# A nanobody against a type 11 methyltransferase

The target is a type 11 methyltransferase from Desulfovibrionaceae, possibly one domain of a larger protein. Its site comprises a helix, a short loop and the following strand, with another loop nearby.

Target sequence: MSIPLSKESIRRAFERARNTYAEAAQVQDRAALRCAEHVPTGEYPAILEIGAGGGVLTRHIAERCTHSRYVAVDISPGMLAQVSRDGLTNPEFVAADGEYLCFPQESFELLVSSSTMQWYRSPEVSIHDNLRLLRHGGRFSLSIFVEGTYAEFAEASAASGFGSMLPMRPAQDFVEILQDASPMVLESEIVTHVVHYPTVADMLRAHRATGATATPGAKQPSRQAYQRFIDYYEGNHRAPEGIRSTVFILHLWGRR

Starting nanobody: QVQLVESGGGLVQAGGSLRLSCAASGFTYSISLMAWYRQAPGKEREWVAAIILRSGRTRYADSVKGRFTISRDNAKNTVYLQMNSLKPEDTAVYYCNVQAQNPLFTIKTYWGQGTQVTVSA

This is the structural model for those sequences.
Amino acid sequence: MSIPLSKESIRRAFERARNTYAEAAQVQDRAALRCAEHVPTGEYPAILEIGAGGGVLTRHIAERCTHSRYVAVDISPGMLAQVSRDGLTNPEFVAADGEYLCFPQESFELLVSSSTMQWYRSPEVSIHDNLRLLRHGGRFSLSIFVEGTYAEFAEASAASGFGSMLPMRPAQDFVEILQDASPMVLESEIVTHVVHYPTVADMLRAHRATGATATPGAKQPSRQAYQRFIDYYEGNHRAPEGIRSTVFILHLWGRR
Amino acid sequence: QVQLVESGGGLVQAGGSLRLSCAASGFTYSISLMAWYRQAPGKEREWVAAIILRSGRTRYADSVKGRFTISRDNAKNTVYLQMNSLKPEDTAVYYCNVQAQNPLFTIKTYWGQGTQVTVSA
Repeated sequence: MSIPLSKESIRRAFERARNTYAEAAQVQDRAALRCAEHVPTGEYPAILEIGAGGGVLTRHIAERCTHSRYVAVDISPGMLAQVSRDGLTNPEFVAADGEYLCFPQESFELLVSSSTMQWYRSPEVSIHDNLRLLRHGGRFSLSIFVEGTYAEFAEASAASGFGSMLPMRPAQDFVEILQDASPMVLESEIVTHVVHYPTVADMLRAHRATGATATPGAKQPSRQAYQRFIDYYEGNHRAPEGIRSTVFILHLWGRR
Repeated sequence: QVQLVESGGGLVQAGGSLRLSCAASGFTYSISLMAWYRQAPGKEREWVAAIILRSGRTRYADSVKGRFTISRDNAKNTVYLQMNSLKPEDTAVYYCNVQAQNPLFTIKTYWGQGTQVTVSA
């Protein structure tokens, strides 16, 4: 039985999480902004966004691209409910898995996705299926978290026995997946972001919100393993700015 | 200066063969993929075949499978398209497409000027 938090405890948790939200939102917003920047401004009659989340990329695309139809897909209906309709024409919000979409082939002029496809279970098939939703010559812009992301967490987890991380794919895997789809144009870059958190606990909370790190839910972590993790992370990844965490984002864009 | 030079186009009767070449030079990045596209008058440019240079994997559009073969000569940075059993529907300008990649995953795409293939009935 859990004891309800006091109003003061709730207020303190909110204040601590506020900086974590700001830094996590900052990385996702920068990834989404860069994703949008690779799309030339102009008119795209039908736009598909996969993994719209709370609408960060949505906002950037709406500011740059005129359209007649906007389809925003996310697996979470709750996240879709938070997407602002400002700047959207004929928006459609679809709760679905991006790997199993049922749209007609070649029905979109623009496909965008930020911070989503790293979670695809079968990206070799699913990304090809997503690209077939573009008409011939249609544009895409993708931002994907790749191997190297949260290396500090992975190192500390291995040294302590605390926590686990879902493996992320090497950037080369996604490059080859896109090349196998034979786009007319493919361009890419990797951008590295170093994020600092006030405490290791704040970092852990932010990482869980991304889905990249698992809370040991089937097994209670030992207090000793957790303490070893904290000690390791503080000893190896504390900077004057705070607890360091590294994010690698692969940007892929071009034309089908 | 990056250059893609296509050659080998021409006029051929239906059922005949042609071999296209694309010679790539002036690249500072490593070439990672070479491909052929084609564009018939009044139609959109379409993909024909590709080879990923690291793995040697090849892929073909359904319309050309079994008739066309893409291959490479890494020593010369040249890709070939052997086109057999040509049909009038294969008439198009054929374009070389090259992707180059550096170790930091910067990828750039380049297009050749095209070479005309005309297949007469």

All structures and changes in binding described here come from computation, not measurement. Numbering is sequential along each chain, without an antibody scheme.

On the target, the helix spans Ala171 to Asp180, the short loop holds Ser182 and Pro183, and the strand runs from Met184 to Ile190. Every replacement is made in the nanobody, on the best design so far, called the incumbent. It carries forward only if its mutant outperforms that design.

## 1. Positions 32 and 57

The mutant assessed combines serine 32 to threonine with arginine 57 to isoleucine, and its predicted binding is far weaker than the incumbent's. In CDR1, Ser32 hydrogen-bonds to target Gln179; in CDR2, Arg57 forms a salt bridge with target Asp180. Threonine keeps a hydroxyl, but isoleucine has no charge. No reliable pose emerges to show which matters.

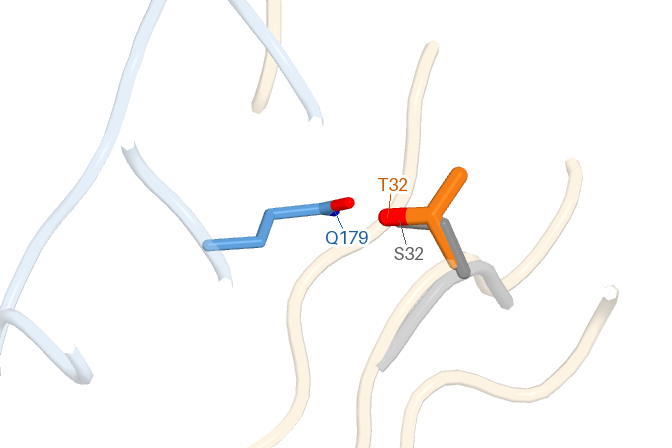
Serine 32 to threonine beside target Gln179, overlaid on the earlier pose, with the old side chain gray, the new orange and target residues blue. Only one of the repeated predictions is pictured each time, with dashes for its possible hydrogen bonds; the text counts only contacts that most of the models share.

## 2. Positions 54 and 109

With arginine 54 to alanine and threonine 109 to tyrosine, the nanobody is predicted to be a much weaker binder. Alanine cannot reproduce the salt bridge from CDR2's Arg54 to target Glu176. In CDR3, Thr109 touches target Val185 and hydrogen-bonds to the Leu186 backbone, where tyrosine may be too bulky. The mutant's placement is uncertain.

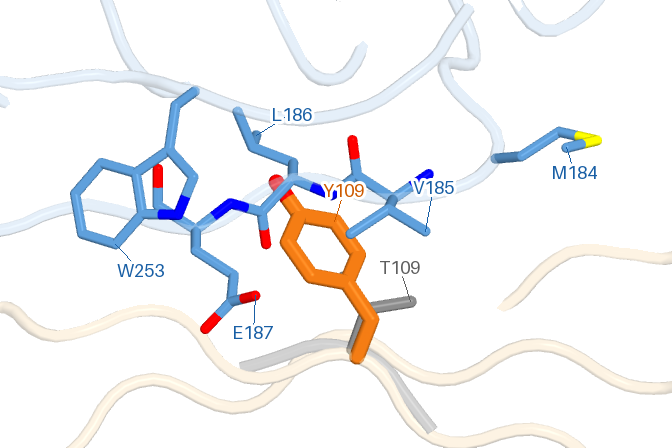
Threonine 109 to tyrosine, overlaid on the earlier pose, near target Val185 and Leu186.

## 3. Positions 57 and 107

Computationally, the mutant carrying arginine 57 to asparagine and isoleucine 107 to valine binds very unfavorably compared with the incumbent. CDR3's Ile107 lies against target Val175 and Leu186 through Ser188, pairing backbones with Ser188. Valine offers less surface, and neutral asparagine forfeits the Asp180 salt bridge. Neither is located with confidence.

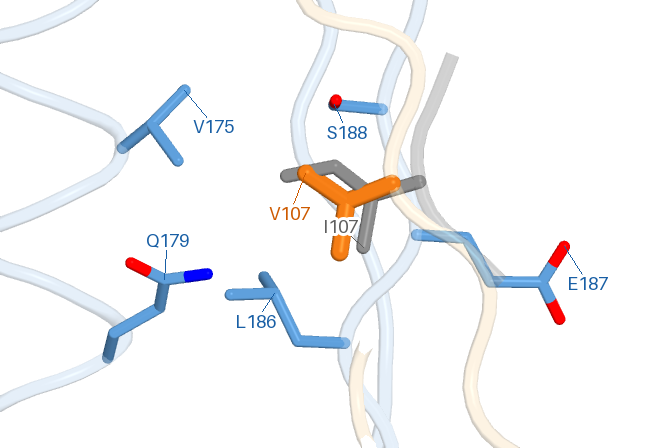
Isoleucine 107 to valine, with target Val175, Leu186 and Ser188.

## 4. Positions 57 and 107

The predicted effect of arginine 57 to valine with isoleucine 107 to leucine is sharply reduced target engagement. Leucine preserves size while shifting the branch point, and again no dependable pose results. Every mutant so far lacking Arg57 fares badly, implicating its charge, although each has a second replacement.

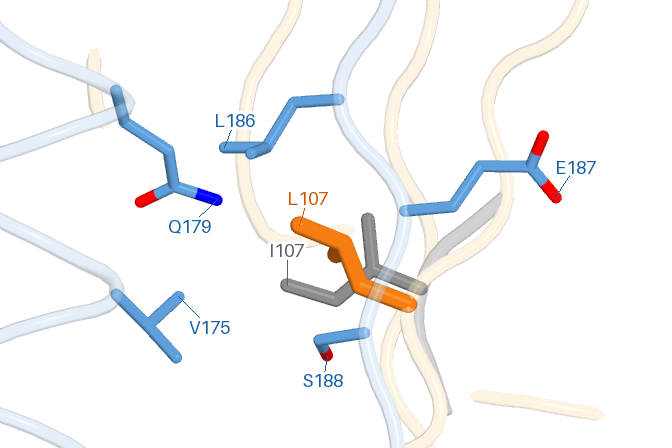
Isoleucine 107 to leucine, with target Val175, Leu186 and Ser188.

## 5. Positions 99 and 107

Here glutamine 99 to leucine joins isoleucine 107 to asparagine, and modelled binding is much weaker than the incumbent's. CDR3's Gln99 hydrogen-bonds to target Gln179 and rests against Leu186. Leucine cannot make that bond, while asparagine removes nonpolar surface. Without a trustworthy pose, either could be responsible.

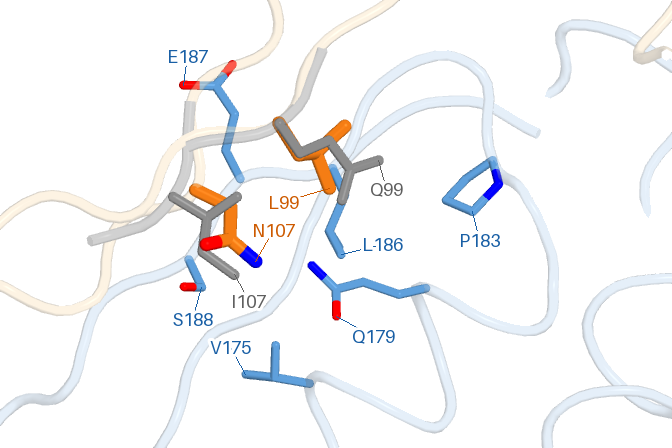
Glutamine 99 to leucine and isoleucine 107 to asparagine, overlaid on the earlier pose, near target Gln179 and Leu186.

## 6. Positions 59 and 104

Arginine 59 to isoleucine, with leucine 104 to phenylalanine, gives a far weaker predicted binder. CDR2's Arg59 leans on target Asp180, while CDR3's Leu104 only grazes target Ile190. Removing positive charge beside a carboxylate is plausibly costly, but the mutant has no settled pose.

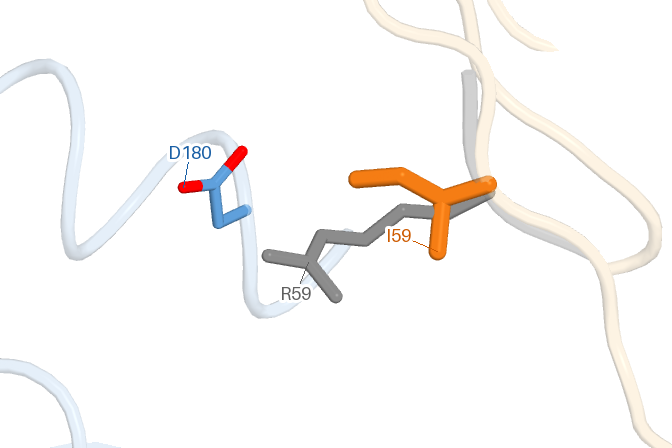
Arginine 59 to isoleucine, overlaid on the earlier pose, beside target Asp180.

## 7. Positions 50 and 107

Computationally, the mutant carrying alanine 50 to proline and isoleucine 107 to threonine binds favorably compared with the incumbent, and replaces it. Thr107 gives up contact with target Val175 and Leu186 but keeps the backbone pairing and adds hydrogen bonding to Ser188. In CDR2, Pro50 brushes target Ser182, where alanine made no lasting contact.

Elsewhere, nanobody Trp47 loses its bond to Ser182, and Arg59 its packing against Asp180. Threonine's hydroxyl may suit the polar strand, though its contribution is not isolated.

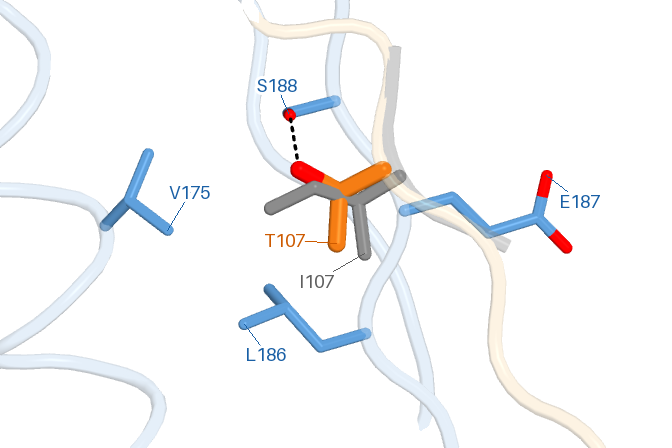
Isoleucine 107 to threonine, with target Val175, Leu186, Glu187 and Ser188.

## 8. Positions 54 and 106

With arginine 54 to histidine and threonine 106 to histidine, predicted engagement falls below the incumbent's. His54 trades the salt bridge with target Glu176 for a hydrogen bond and loses contact with Gln172. In CDR3, His106 settles against target Glu189, which threonine only skimmed. That contact apparently cannot offset the lost charge pair.

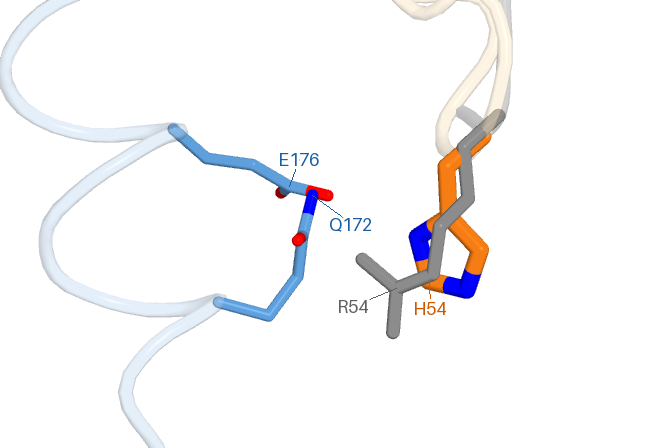
Arginine 54 to histidine, with target Gln172 and Glu176.

## 9. Position 33

The replacement assessed is leucine 33 to arginine, and its predicted binding is stronger than the incumbent's. This CDR1 leucine simply rested against target Gln179. Arginine keeps that contact and hydrogen-bonds to the Gln179 backbone and to Ser182, although nanobody Arg59 loses a bond to Ser182. A long hydrogen-bond donor seems well suited to the helix's end, and Arg33 carries forward.

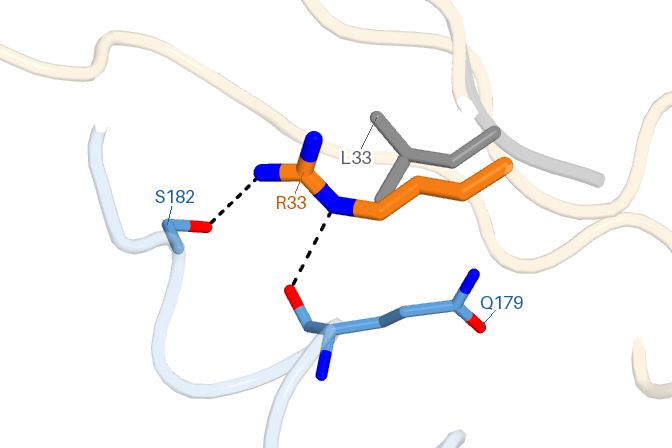
Leucine 33 to arginine, with target Gln179 and Ser182.

## 10. Positions 50 and 52

With proline 50 to alanine and isoleucine 52 to tyrosine, the mutant is a stronger predicted binder and becomes the incumbent. CDR2's Ile52 lay against target Glu176 and Gln179. Tyrosine retains the Gln179 contact and hydrogen-bonds to Asp180, including its backbone. Restoring Ala50 sacrifices only glancing contacts, so tyrosine is the likelier contributor, though untested alone.

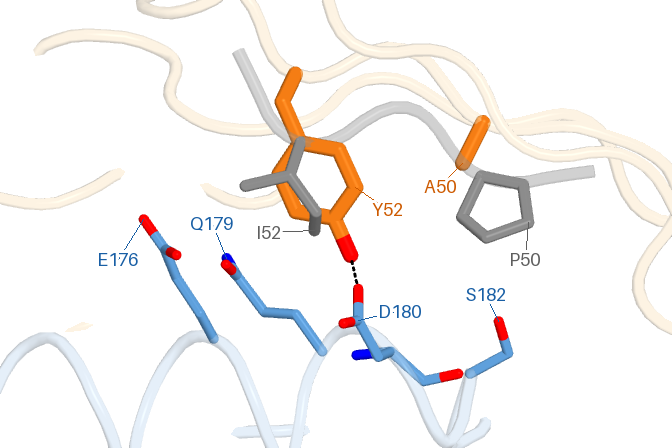
Proline 50 to alanine and isoleucine 52 to tyrosine, with target Glu176, Gln179, Asp180 and Ser182.

## 11. Positions 52 and 105

Computationally, the mutant carrying tyrosine 52 to phenylalanine and phenylalanine 105 to tyrosine binds less favorably than the incumbent. Phe52 touches target Gln179 and Asp180 but loses the hydrogen bonds. In CDR3, Tyr105 reproduces phenylalanine's packing against target Ala171, Gln172 and Ile190. The missing hydroxyl at 52 is thus the more probable cause.

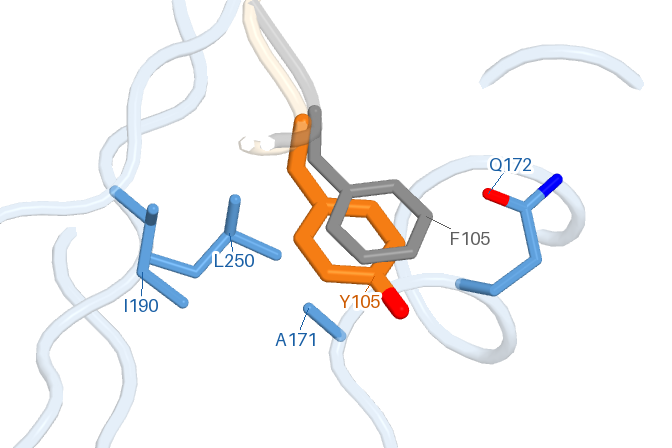
Phenylalanine 105 to tyrosine, with target Ala171, Gln172 and Ile190.

## 12. Position 59

Arginine 59 to histidine greatly reduces predicted target engagement. In the incumbent, Arg59 lies against target Asp180 and hydrogen-bonds to its backbone; histidine scarcely reaches it. As with isoleucine earlier, a shorter, largely uncharged side chain appears inadequate, and this time the replacement stands alone.

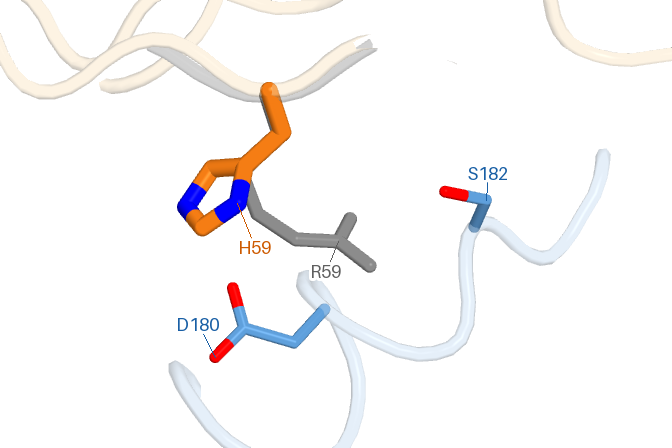
Arginine 59 to histidine, with target Asp180 and Ser182.

## 13. Positions 57 and 107

This mutant combines arginine 57 to tyrosine with threonine 107 to histidine, and its computed binding is far weaker than the incumbent's. Tyr57 makes no persistent contact, leaving target Asp180 without its salt bridge. His107 reaches target Val175 and keeps the backbone pairing, but only part of the hydrogen bonding to Ser188. Both losses may contribute.

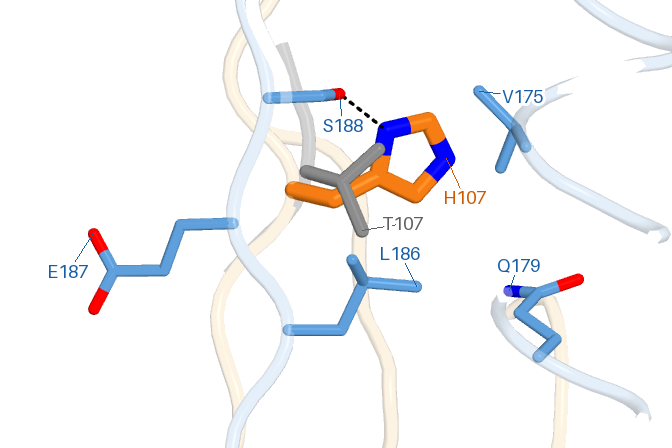
Threonine 107 to histidine, with target Val175, Glu187 and Ser188.

## 14. Positions 33 and 105

Arginine 33 to leucine, with phenylalanine 105 to leucine, yields a much weaker predicted binder, with no credible pose. Leu33 cannot hydrogen-bond to target Gln179 or Ser182. Earlier designs docked with Leu33, however, so losing the ring against target Ala171, Gln172 and Ile190 may also matter.

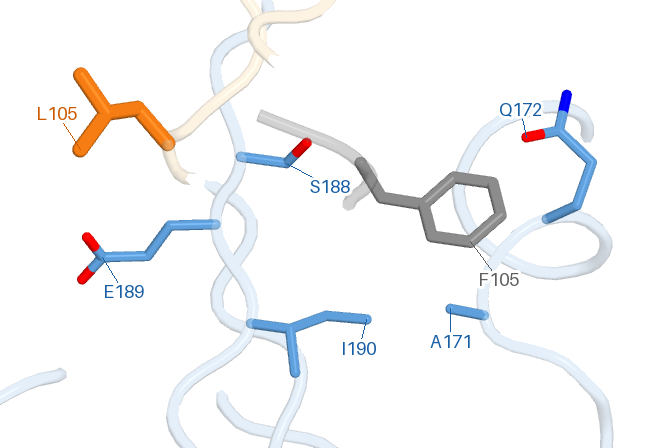
Phenylalanine 105 to leucine, overlaid on the earlier pose, near target Ala171, Gln172 and Ile190.

## 15. Position 107

Computationally, the mutant carrying threonine 107 to glutamine binds unfavorably compared with the incumbent. Glutamine keeps the backbone pairing and reaches target Gln179, but abandons the other bonds to Ser188 and the packing along the strand. Polarity alone seems insufficient; threonine's short reach probably matters.

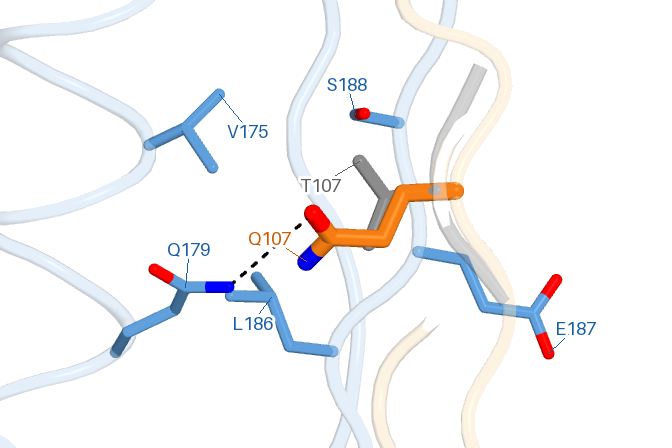
Threonine 107 to glutamine, with target Gln179, Glu187 and Ser188.

## 16. Position 101

The predicted effect of glutamine 101 to leucine is a large drop in engagement. CDR3's Gln101 hydrogen-bonds to target Gln172, whereas leucine makes only faint contact. This single replacement suggests that the target's amide needs a polar partner.

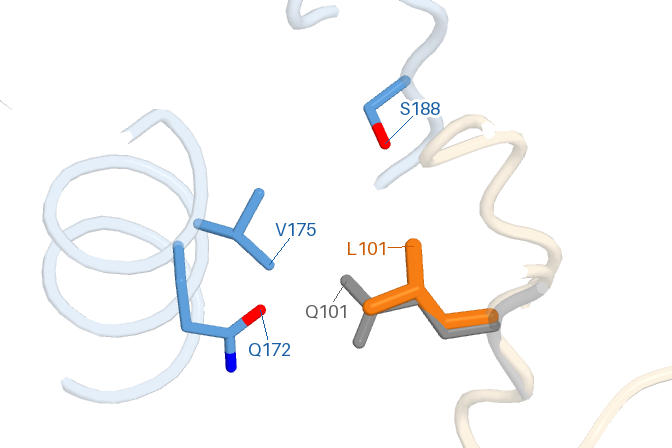
Glutamine 101 to leucine, with target Gln172, Val175 and Ser188.

## 17. Position 106

The replacement assessed is threonine 106 to isoleucine, and predicted binding is on par with that of the incumbent, which stays. Both side chains merely brush target Ser188 and Glu189, so this position appears peripheral.

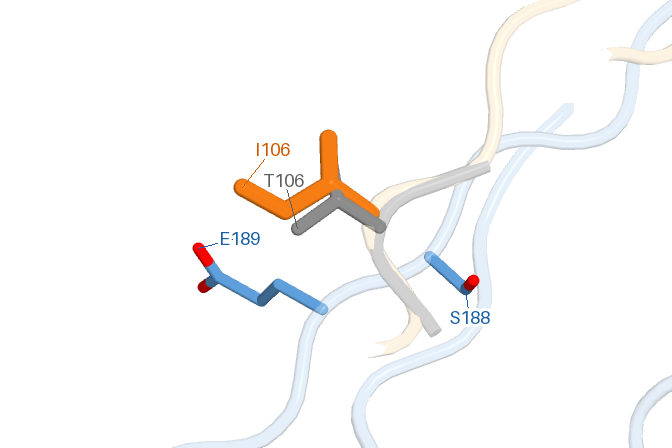
Threonine 106 to isoleucine, with target Ser188 and Glu189.

## The resulting design

Mutant 10 is the best overall, with a confidently modelled interface and far stronger predicted binding than the start. It retains leucine 33 to arginine, isoleucine 52 to tyrosine and isoleucine 107 to threonine.

Final nanobody: QVQLVESGGGLVQAGGSLRLSCAASGFTYSISRMAWYRQAPGKEREWVAAIYLRSGRTRYADSVKGRFTISRDNAKNTVYLQMNSLKPEDTAVYYCNVQAQNPLFTTKTYWGQGTQVTVSA

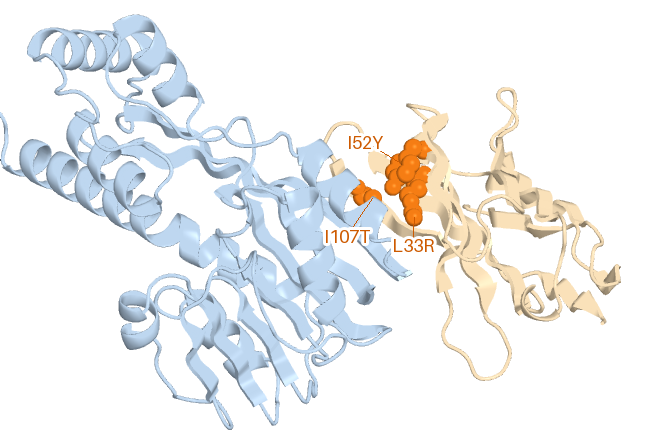
The final complex, with the target pale blue, the nanobody pale orange and side chains differing from the start as orange spheres.

## What this target wants

The predictions favor long, polar nanobody side chains along the target's helix: Arg33 at Gln179 and Ser182, Arg59 at Asp180, and Gln101 at Gln172. Single replacements support each. Paired replacements also point to Tyr52's hydroxyl and Arg57's charge at Asp180, and Arg54's charge at Glu176. Nanobody Ser32 and Gln99 supply further bonds to Gln179.

Along the strand, they favor a small hydroxyl-bearing residue at nanobody position 107, bonded to target Ser188, and probably an aromatic ring at 105. Nanobody Thr109 bonds to the target's Leu186 backbone, and framework Tyr37, Arg45 and Trp111 cover target Met184. Position 106 accepts threonine or isoleucine.

The predictions disfavor removing the CDR2 arginines, exchanging hydrogen-bonding groups for hydrocarbon opposite the helix, and lengthening the side chain at 107.